The target is a DsbA family protein from Kosakonia radicincitans: MDLYTEITCPWCFVGLHRLDKVLQERFPGVGADIHHHPVLLLPDAPAAGLFIPDLLRARYGVTDAKSAFARPDAEARASGFDLDLNRQRYAYPTPAAHAIILAARERGTQHQLAVAITDAYFLAARNIADAEILADVATACGFSRDEARTLALDPACHKQIEQEASSST

The starting binder is a nanobody: QVQLQESGGGLVEAGGSLRLSCLGSGLFSAFLSLGWFRQAPGKEREFVASIPSMFDVTNYADSVKGRFTISRDNAKNTVYLQMSSLKPEDTAVYYCAGEFGNGRRVWGQGTQVTVSS

The two are predicted to dock like this:
Amino acid sequence: MDLYTEITCPWCFVGLHRLDKVLQERFPGVGADIHHHPVLLLPDAPAAGLFIPDLLRARYGVTDAKSAFARPDAEARASGFDLDLNRQRYAYPTPAAHAIILAARERGTQHQLAVAITDAYFLAARNIADAEILADVATACGFSRDEARTLALDPACHKQIEQEASSST
Amino acid sequence: QVQLQESGGGLVEAGGSLRLSCLGSGLFSAFLSLGWFRQAPGKEREFVASIPSMFDVTNYADSVKGRFTISRDNAKNTVYLQMSSLKPEDTAVYYCAGEFGNGRRVWGQGTQVTVSS
């Protein structure tokens, strides 16, 4: 199974959790091979992130950010999550997160890590462009903090992610 | 790599309805925004409607607001344009478009909509 996901996409959050619920409830004990491929929705996002209320106003003419998240919030709640998309104020760049997810493939924790990073972003409003935040999340998924930090900060890894995401488009 | 294919165009009487579909191949989820544009004979291509990937926000040109609805089905890699209360001035070739975060756009080949009076 090949998943093409972006960490900062609310529908990817909903989709990942729905997939996991289906796998757990209807196919327990099935070792699905889930391969994660990077998608970059905001490849030019600055390191500090884009302030979502400004992005909504400037790009989409929206002044009520809460209404912009109503449908994904409702679908997440139907799946048992207390999602409030207004909790996260920034859309951060994601190449660092994708780099660690890519490395997690050979450790057998790629799907677990992808879900954990997406949860950290949406549920805990964490800055998933920050190498220390990524290191915190990755230690539960077969990485030491030093390994995760190195991958998150390595320019060659960022370039690889940008190339892989671009070649898919 | 990513390709867009429109369908559902045709001839319809004024006041009627029509639903356009746009099927994407490849990475439909990679688009920052999906939308519809149209081009009437002798006019420039104009914006009709859009739906972003990151937000539950739809945008419409004033000329179609209240009559057209854009929606998407990510499981089917499809975006729709439900058109109602059609007018002769809605006659155009309708194009599906996807926009990436770097501003690059991918266009479908277009589908003709003709509204007779």

The site combines a largely hydrophobic helical surface (Ile52, Leu55, Leu56, Tyr60, Phe69) with a loop bearing Leu41 and Leu42, and extends to Trp11, Arg59, Arg71 and the terminal Thr169. Numbering runs sequentially along each chain, without an antibody scheme. All structures and outcomes here are computed predictions, and nothing has been measured.

## Step 1: Position 102

Binder Asn102, in CDR3, grazes target Pro43 and Asp44. What does Asn102→Asp do?

Predicted affinity increases, and this becomes the reference, the best design so far and the basis for further mutations. Asp102 only brushes Pro43, and binder Arg104 loses its hydrogen bond to the target's Thr169 backbone, so the contacts leave the gain unexplained.

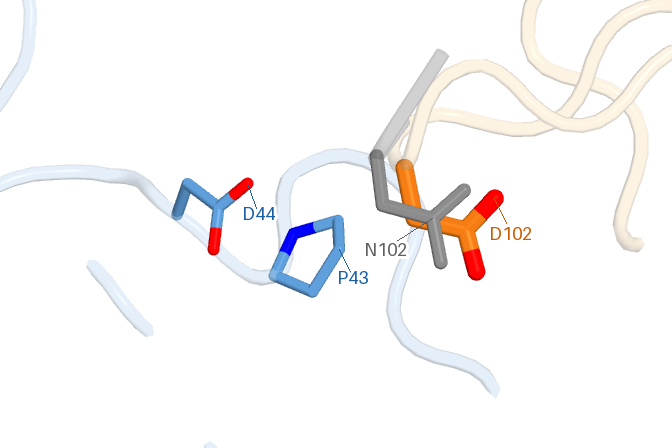
Asn102→Asp, with the old side chain gray, the new one orange, and target Pro43 and Asp44 blue. Each close-up shows one of several predicted models, with close polar atoms joined by dashes; the text counts only contacts that most of the models share.

## Step 2: CDR2 and CDR3

Binder Ser53 skims target Cys9, Trp11 and Leu41, Phe55 lies against the hydrophobic helices, and Phe100 meets Thr169. How does Ser53→Asn + Phe55→Trp + Phe100→Ile fare?

It underperforms in silico. The variant cannot be placed reliably, and no single mutation can be blamed.

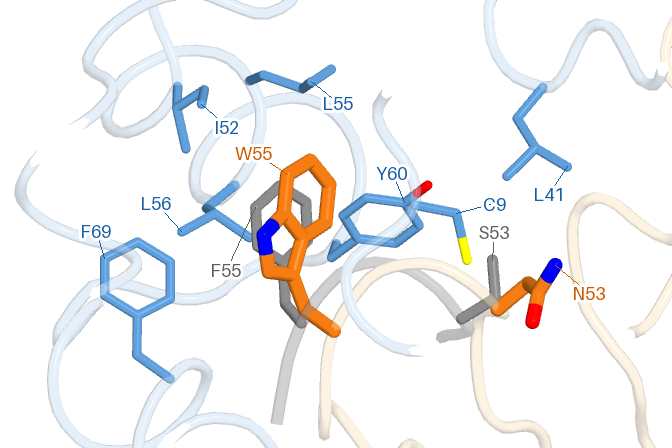
Phe55→Trp and Ser53→Asn, with target Cys9, Leu41, Leu56 and Phe69.

## Step 3: Proline in, proline out

Binder Ser29 grazes target Tyr4, Val39 and Leu41, Pro52 rests on Tyr60, and Asp102 brushes Pro43. What follows from Ser29→Pro + Pro52→Tyr + Asp102→Thr?

Predicted binding is far weaker, with no dependable pose. Proline restricts the backbone, so altered loop shapes may contribute.

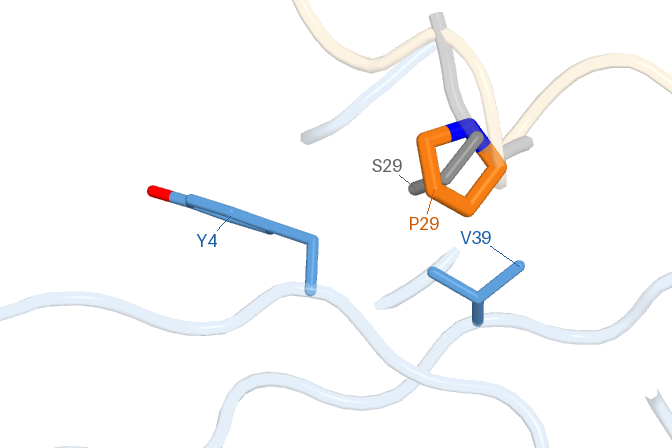
Ser29→Pro, with target Tyr4 and Val39.

## Step 4: Alanines

Binder Ser29 and Ser53 touch the target lightly, whereas Asp56 contacts target Ala68, Arg71 and Pro72, hydrogen-bonding to the backbones of the first two. What about Ser29→Ala + Ser53→Ala + Asp56→Ala?

The variant is far inferior by the score. Its placement is uncertain, though the removed polar groups may have steadied the loops or the interface.

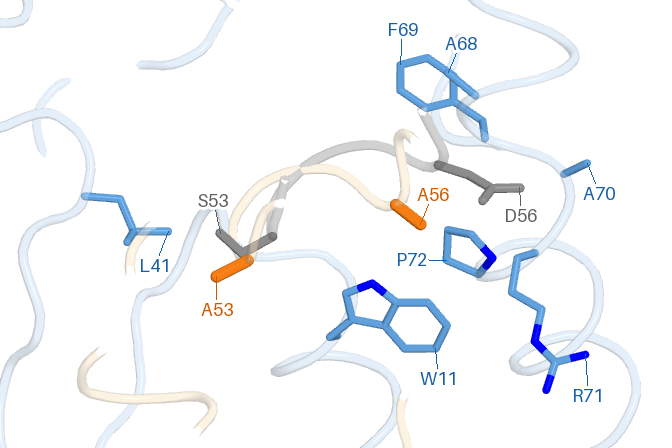
Asp56→Ala and Ser53→Ala, with target Trp11, Leu41, Ala68 and Arg71.

## Step 5: Position 55

Binder Phe55 nestles among target Ile52, Leu55, Leu56, Tyr60, Ala68 and Phe69. How does this patch respond to Phe55→Leu?

Predicted affinity decreases sharply, and no trustworthy pose emerges. Leucine is also hydrophobic, which suggests that the patch needs the breadth of an aromatic ring.

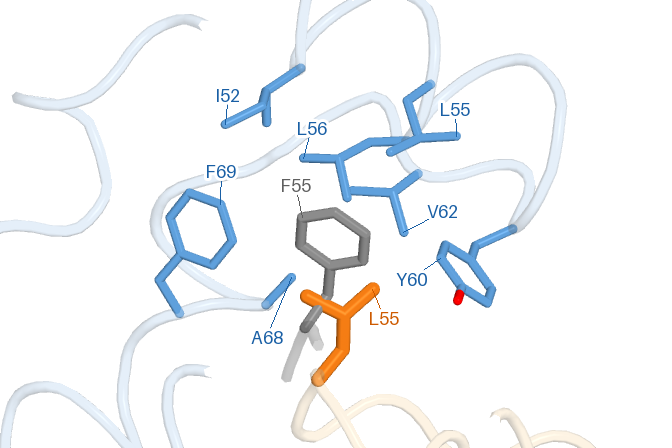
Phe55→Leu, with target Ile52, Leu56, Tyr60 and Phe69.

## Step 6: Larger hydrophobic residues

Binder Leu32, in CDR1, contacts target Leu41 and Leu42, while Pro52 meets Tyr60 and Phe55 occupies the helical patch. What comes of Leu32→Phe + Pro52→Leu + Phe55→Trp?

The combination outperforms the reference in silico and replaces it. Phe32 keeps both leucines and adds Tyr60, which Leu52 also touches, while Trp55 concentrates on Ile52, Leu56 and Phe69. Target Trp11 gains a backbone hydrogen bond from binder Met54 and contact with Asp56, which gives up its bonds to the Ala68 and Arg71 backbones. Fuller packing around Tyr60 may help, but the credit belongs to the set.

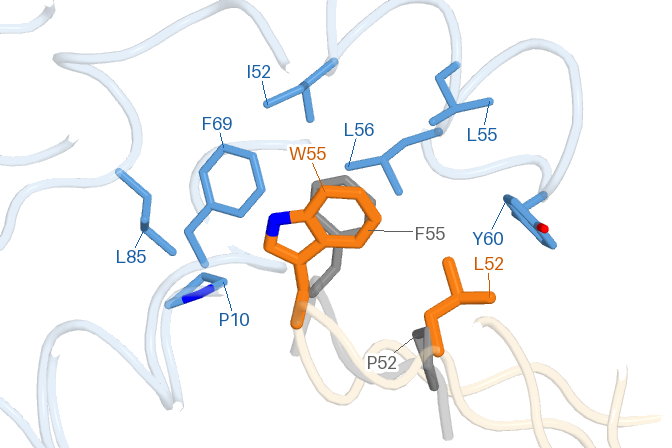
Phe55→Trp and Pro52→Leu, with target Ile52, Leu56, Tyr60 and Phe69.

## Step 7: Near the target's terminus

Binder Phe31 skims target Leu41, Phe100 leans on Thr169, and Arg104 now hydrogen-bonds to that threonine. Where does Phe31→Gln + Phe100→Tyr + Arg104→Ala lead?

Predicted binding is much weaker. Gln31 still skims Leu41, but Tyr100 hardly reaches Thr169 and Ala104 has no lasting contact. Binder Val2 also leaves Thr169, and Ser53 loses a backbone hydrogen bond to target Trp11. A looser hold on the terminus is a plausible cause, despite a new backbone bond there from binder Gln1.

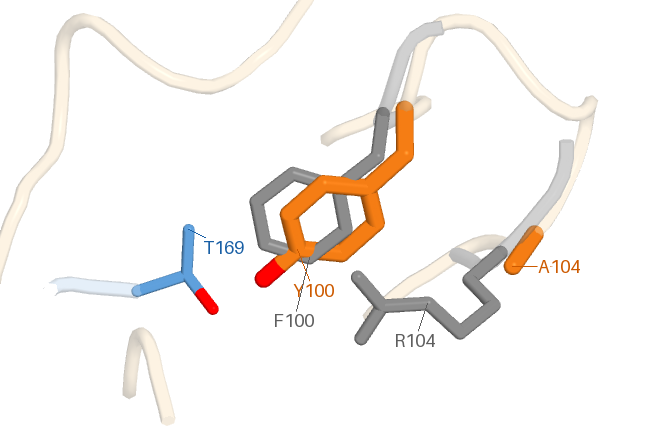
Phe100→Tyr and Arg104→Ala, with target Thr169.

## Step 8: Position 56

Binder Asp56 now lies against target Trp11 and forms a salt bridge with Arg71. What happens with Asp56→Trp?

Predicted affinity decreases. Trp56 touches both residues but cannot pair with arginine's charge, and binder Met54 loses its bond to Trp11. These polar losses probably outweigh the added packing nearby.

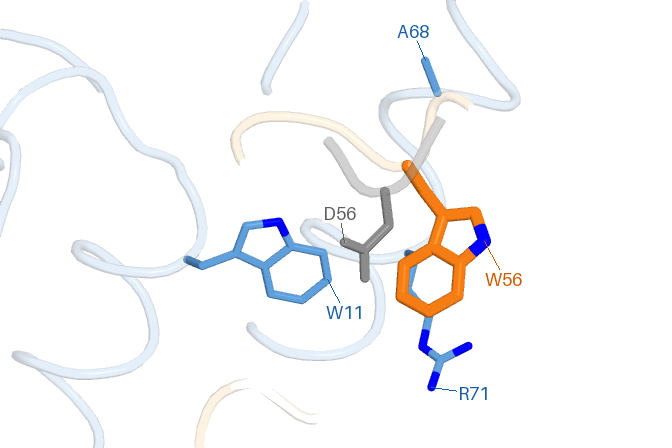
Asp56→Trp, with target Trp11, Ala68 and Arg71.

## Step 9: CDR1 and CDR3

Binder Leu27 contacts target Tyr4 and Ser168, Glu99 forms a salt bridge with Arg59, and Phe100 meets Thr169. How does Leu27→Phe + Glu99→Gly + Phe100→Tyr compare?

It underperforms heavily in silico and lacks a reliable pose. Glycine removes a charge and adds flexibility, either of which could contribute.

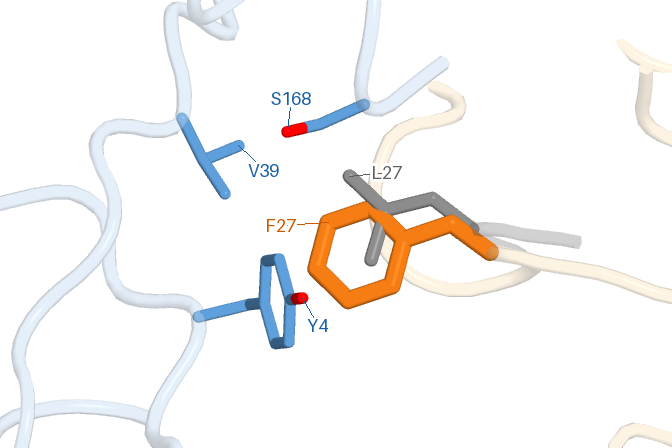
Leu27→Phe, with target Tyr4, Val39 and Ser168.

## Step 10: Position 52

Binder Leu52 rests on target Tyr60. What is the effect of Leu52→Phe?

By the score, the variant is inferior. Phe52 retains Tyr60, but binder Ser53, Met54 and Asp56 all lose interactions with target Trp11. The larger ring may shift CDR2 at a cost that new packing elsewhere does not repay.

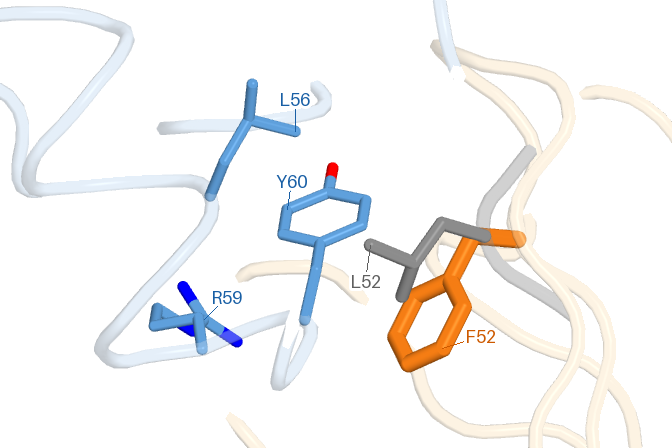
Leu52→Phe, with target Leu56, Arg59 and Tyr60.

## Step 11: Aspartates and a methionine

Binder Leu27 meets target Tyr4 and Ser168, Leu52 meets Tyr60, and the Ser53 backbone bonds to Trp11. What does Leu27→Asp + Leu52→Met + Ser53→Asp bring?

Predicted affinity decreases steeply, and the pose is unresolved. Burying carboxylates near aromatic surfaces may be costly.

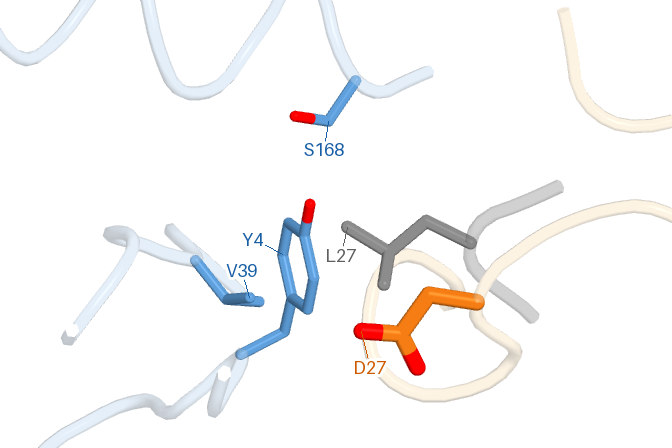
Leu27→Asp, with the variant overlaid on the reference pose beside target Tyr4, Val39 and Ser168.

## Step 12: Histidine and two reversions

Binder Leu52 contacts target Tyr60, Trp55 occupies the helical patch, and Asp102 grazes Pro43 and Asp44. How does Leu52→His + Trp55→Phe + Asp102→Asn turn out?

Predicted binding is far weaker, with no credible placement. Undoing step 1 may contribute, as may a more polar residue beside Tyr60.

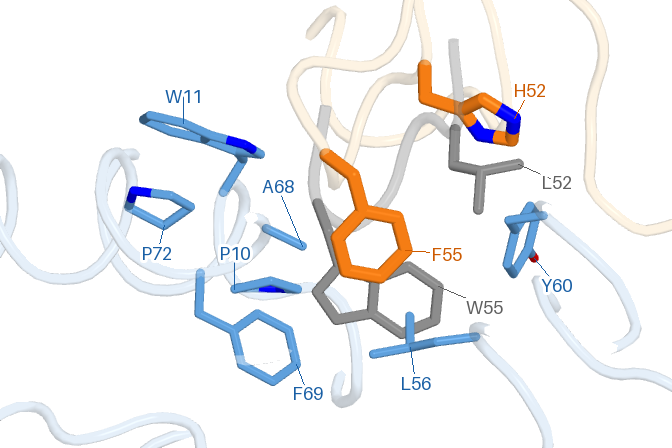
Trp55→Phe and Leu52→His, with target Trp11, Leu56, Tyr60 and Phe69.

## Step 13: Serine and two reversions

Binder Phe32 spans target Leu41, Leu42 and Tyr60, Trp55 meets Ile52, Leu56 and Phe69, and Asp102 skims Pro43 and Asp44. What of Phe32→Leu + Trp55→Phe + Asp102→Ser?

This design underperforms in silico. Leu32 keeps only Leu42, Phe55 trades Ile52 for target Pro10, Ala68 and Leu85, and Ser102 stays peripheral. Binder Ser53 and Asp56 lose interactions with Trp11. The larger aromatics may seat the loops better.

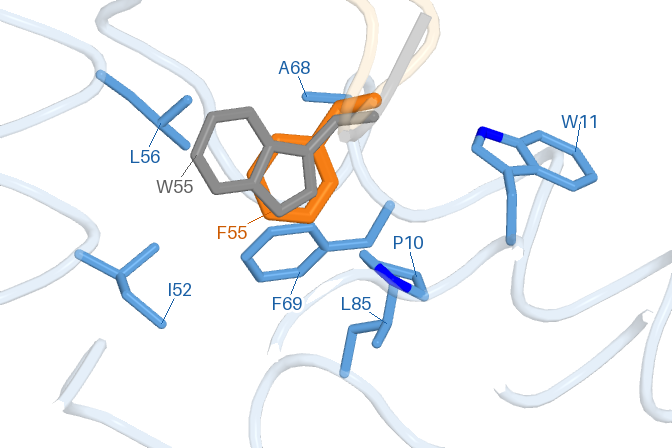
Trp55→Phe, with target Pro10, Ile52, Leu56, Phe69 and Leu85.

## Step 14: One mutation in each CDR

Binder Phe28 has no stable target contact, the Ser53 backbone bonds to target Trp11, and Gly101 brushes Leu41, Pro43 and Asp44. What results from Phe28→Leu + Ser53→Thr + Gly101→Ser?

Predicted binding is stronger, making this the reference. Leu28 remains unengaged and Thr53 keeps the Trp11 bond, while Ser101 hydrogen-bonds to the Leu41 backbone and, along with binder Met54, contacts target Leu42. This may outweigh the lost contacts of binder Leu27 with Ser168 and Arg104 with Thr169, though no mutation is tested alone.

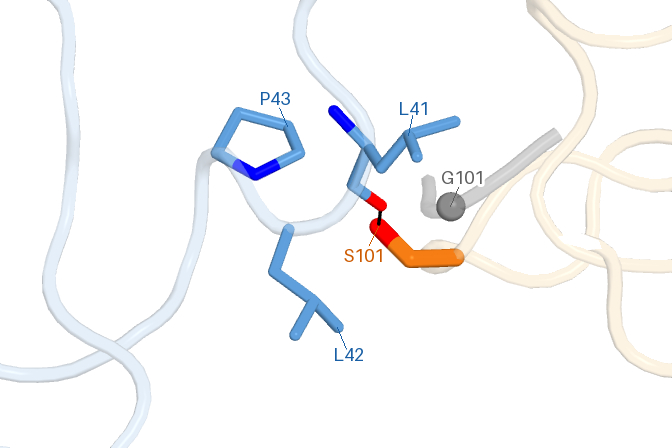
Gly101→Ser, with target Leu41, Leu42 and Pro43.

## Step 15: Positions 26, 27 and 101

Binder Gly26 grazes target Ser168, Leu27 rests on Tyr4, and Ser101 engages Leu41 and Leu42. How does Gly26→Asp + Leu27→Tyr + Ser101→Thr fare?

It is markedly inferior by the score. All three residues grow, so crowding is possible, but no reliable pose is available to check this.

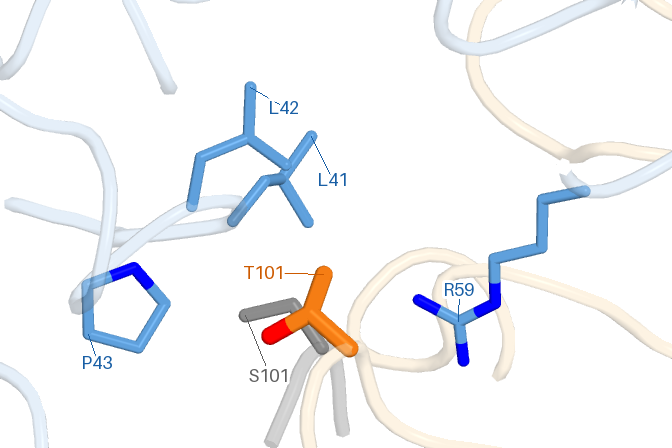
Ser101→Thr, with target Leu41, Leu42, Pro43 and Arg59.

## The resulting design

The best design comes from step 14 and also carries the mutations of steps 1 and 6: QVQLQESGGGLVEAGGSLRLSCLGSGLLSAFFSLGWFRQAPGKEREFVASILTMWDVTNYADSVKGRFTISRDNAKNTVYLQMSSLKPEDTAVYYCAGEFSDGRRVWGQGTQVTVSS

It is far superior to the start by the score, and its interface is predicted with moderate confidence.

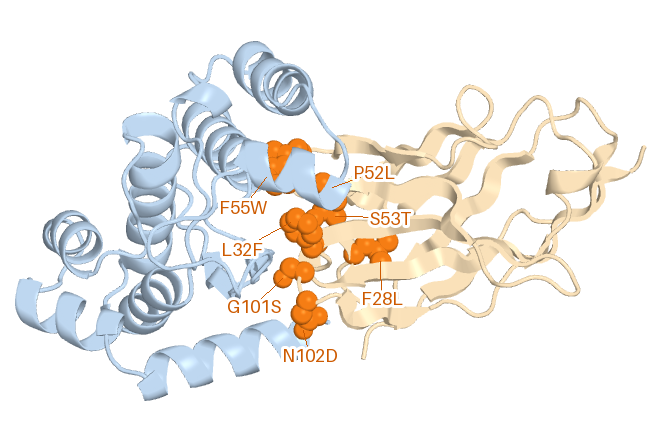
The final complex, with the target pale blue, the binder pale orange, and side chains that differ from the start as orange spheres.

## What this target wants

The predictions favor a hydrophobic center: a large aromatic at binder position 55 for the helical patch, Phe32 across target Leu41, Leu42 and Tyr60, a medium aliphatic residue at 52, and Met54 against target Thr8 and the leucine pair.

Around it, they favor polar anchors: backbone bonds from binder positions 53 and 54 to target Trp11, an acid at 56 for Arg71, and a small hydrogen-bond donor at 101 for the Leu41 backbone. Aspartate is preferred to asparagine at 102, for unclear reasons.

They disfavor leucine at 55, phenylalanine at 52 and tryptophan at 56. Binder Leu27 and Phe100, which cover target Tyr4 and Thr169, also seem worth keeping, although that evidence comes only from combined mutations.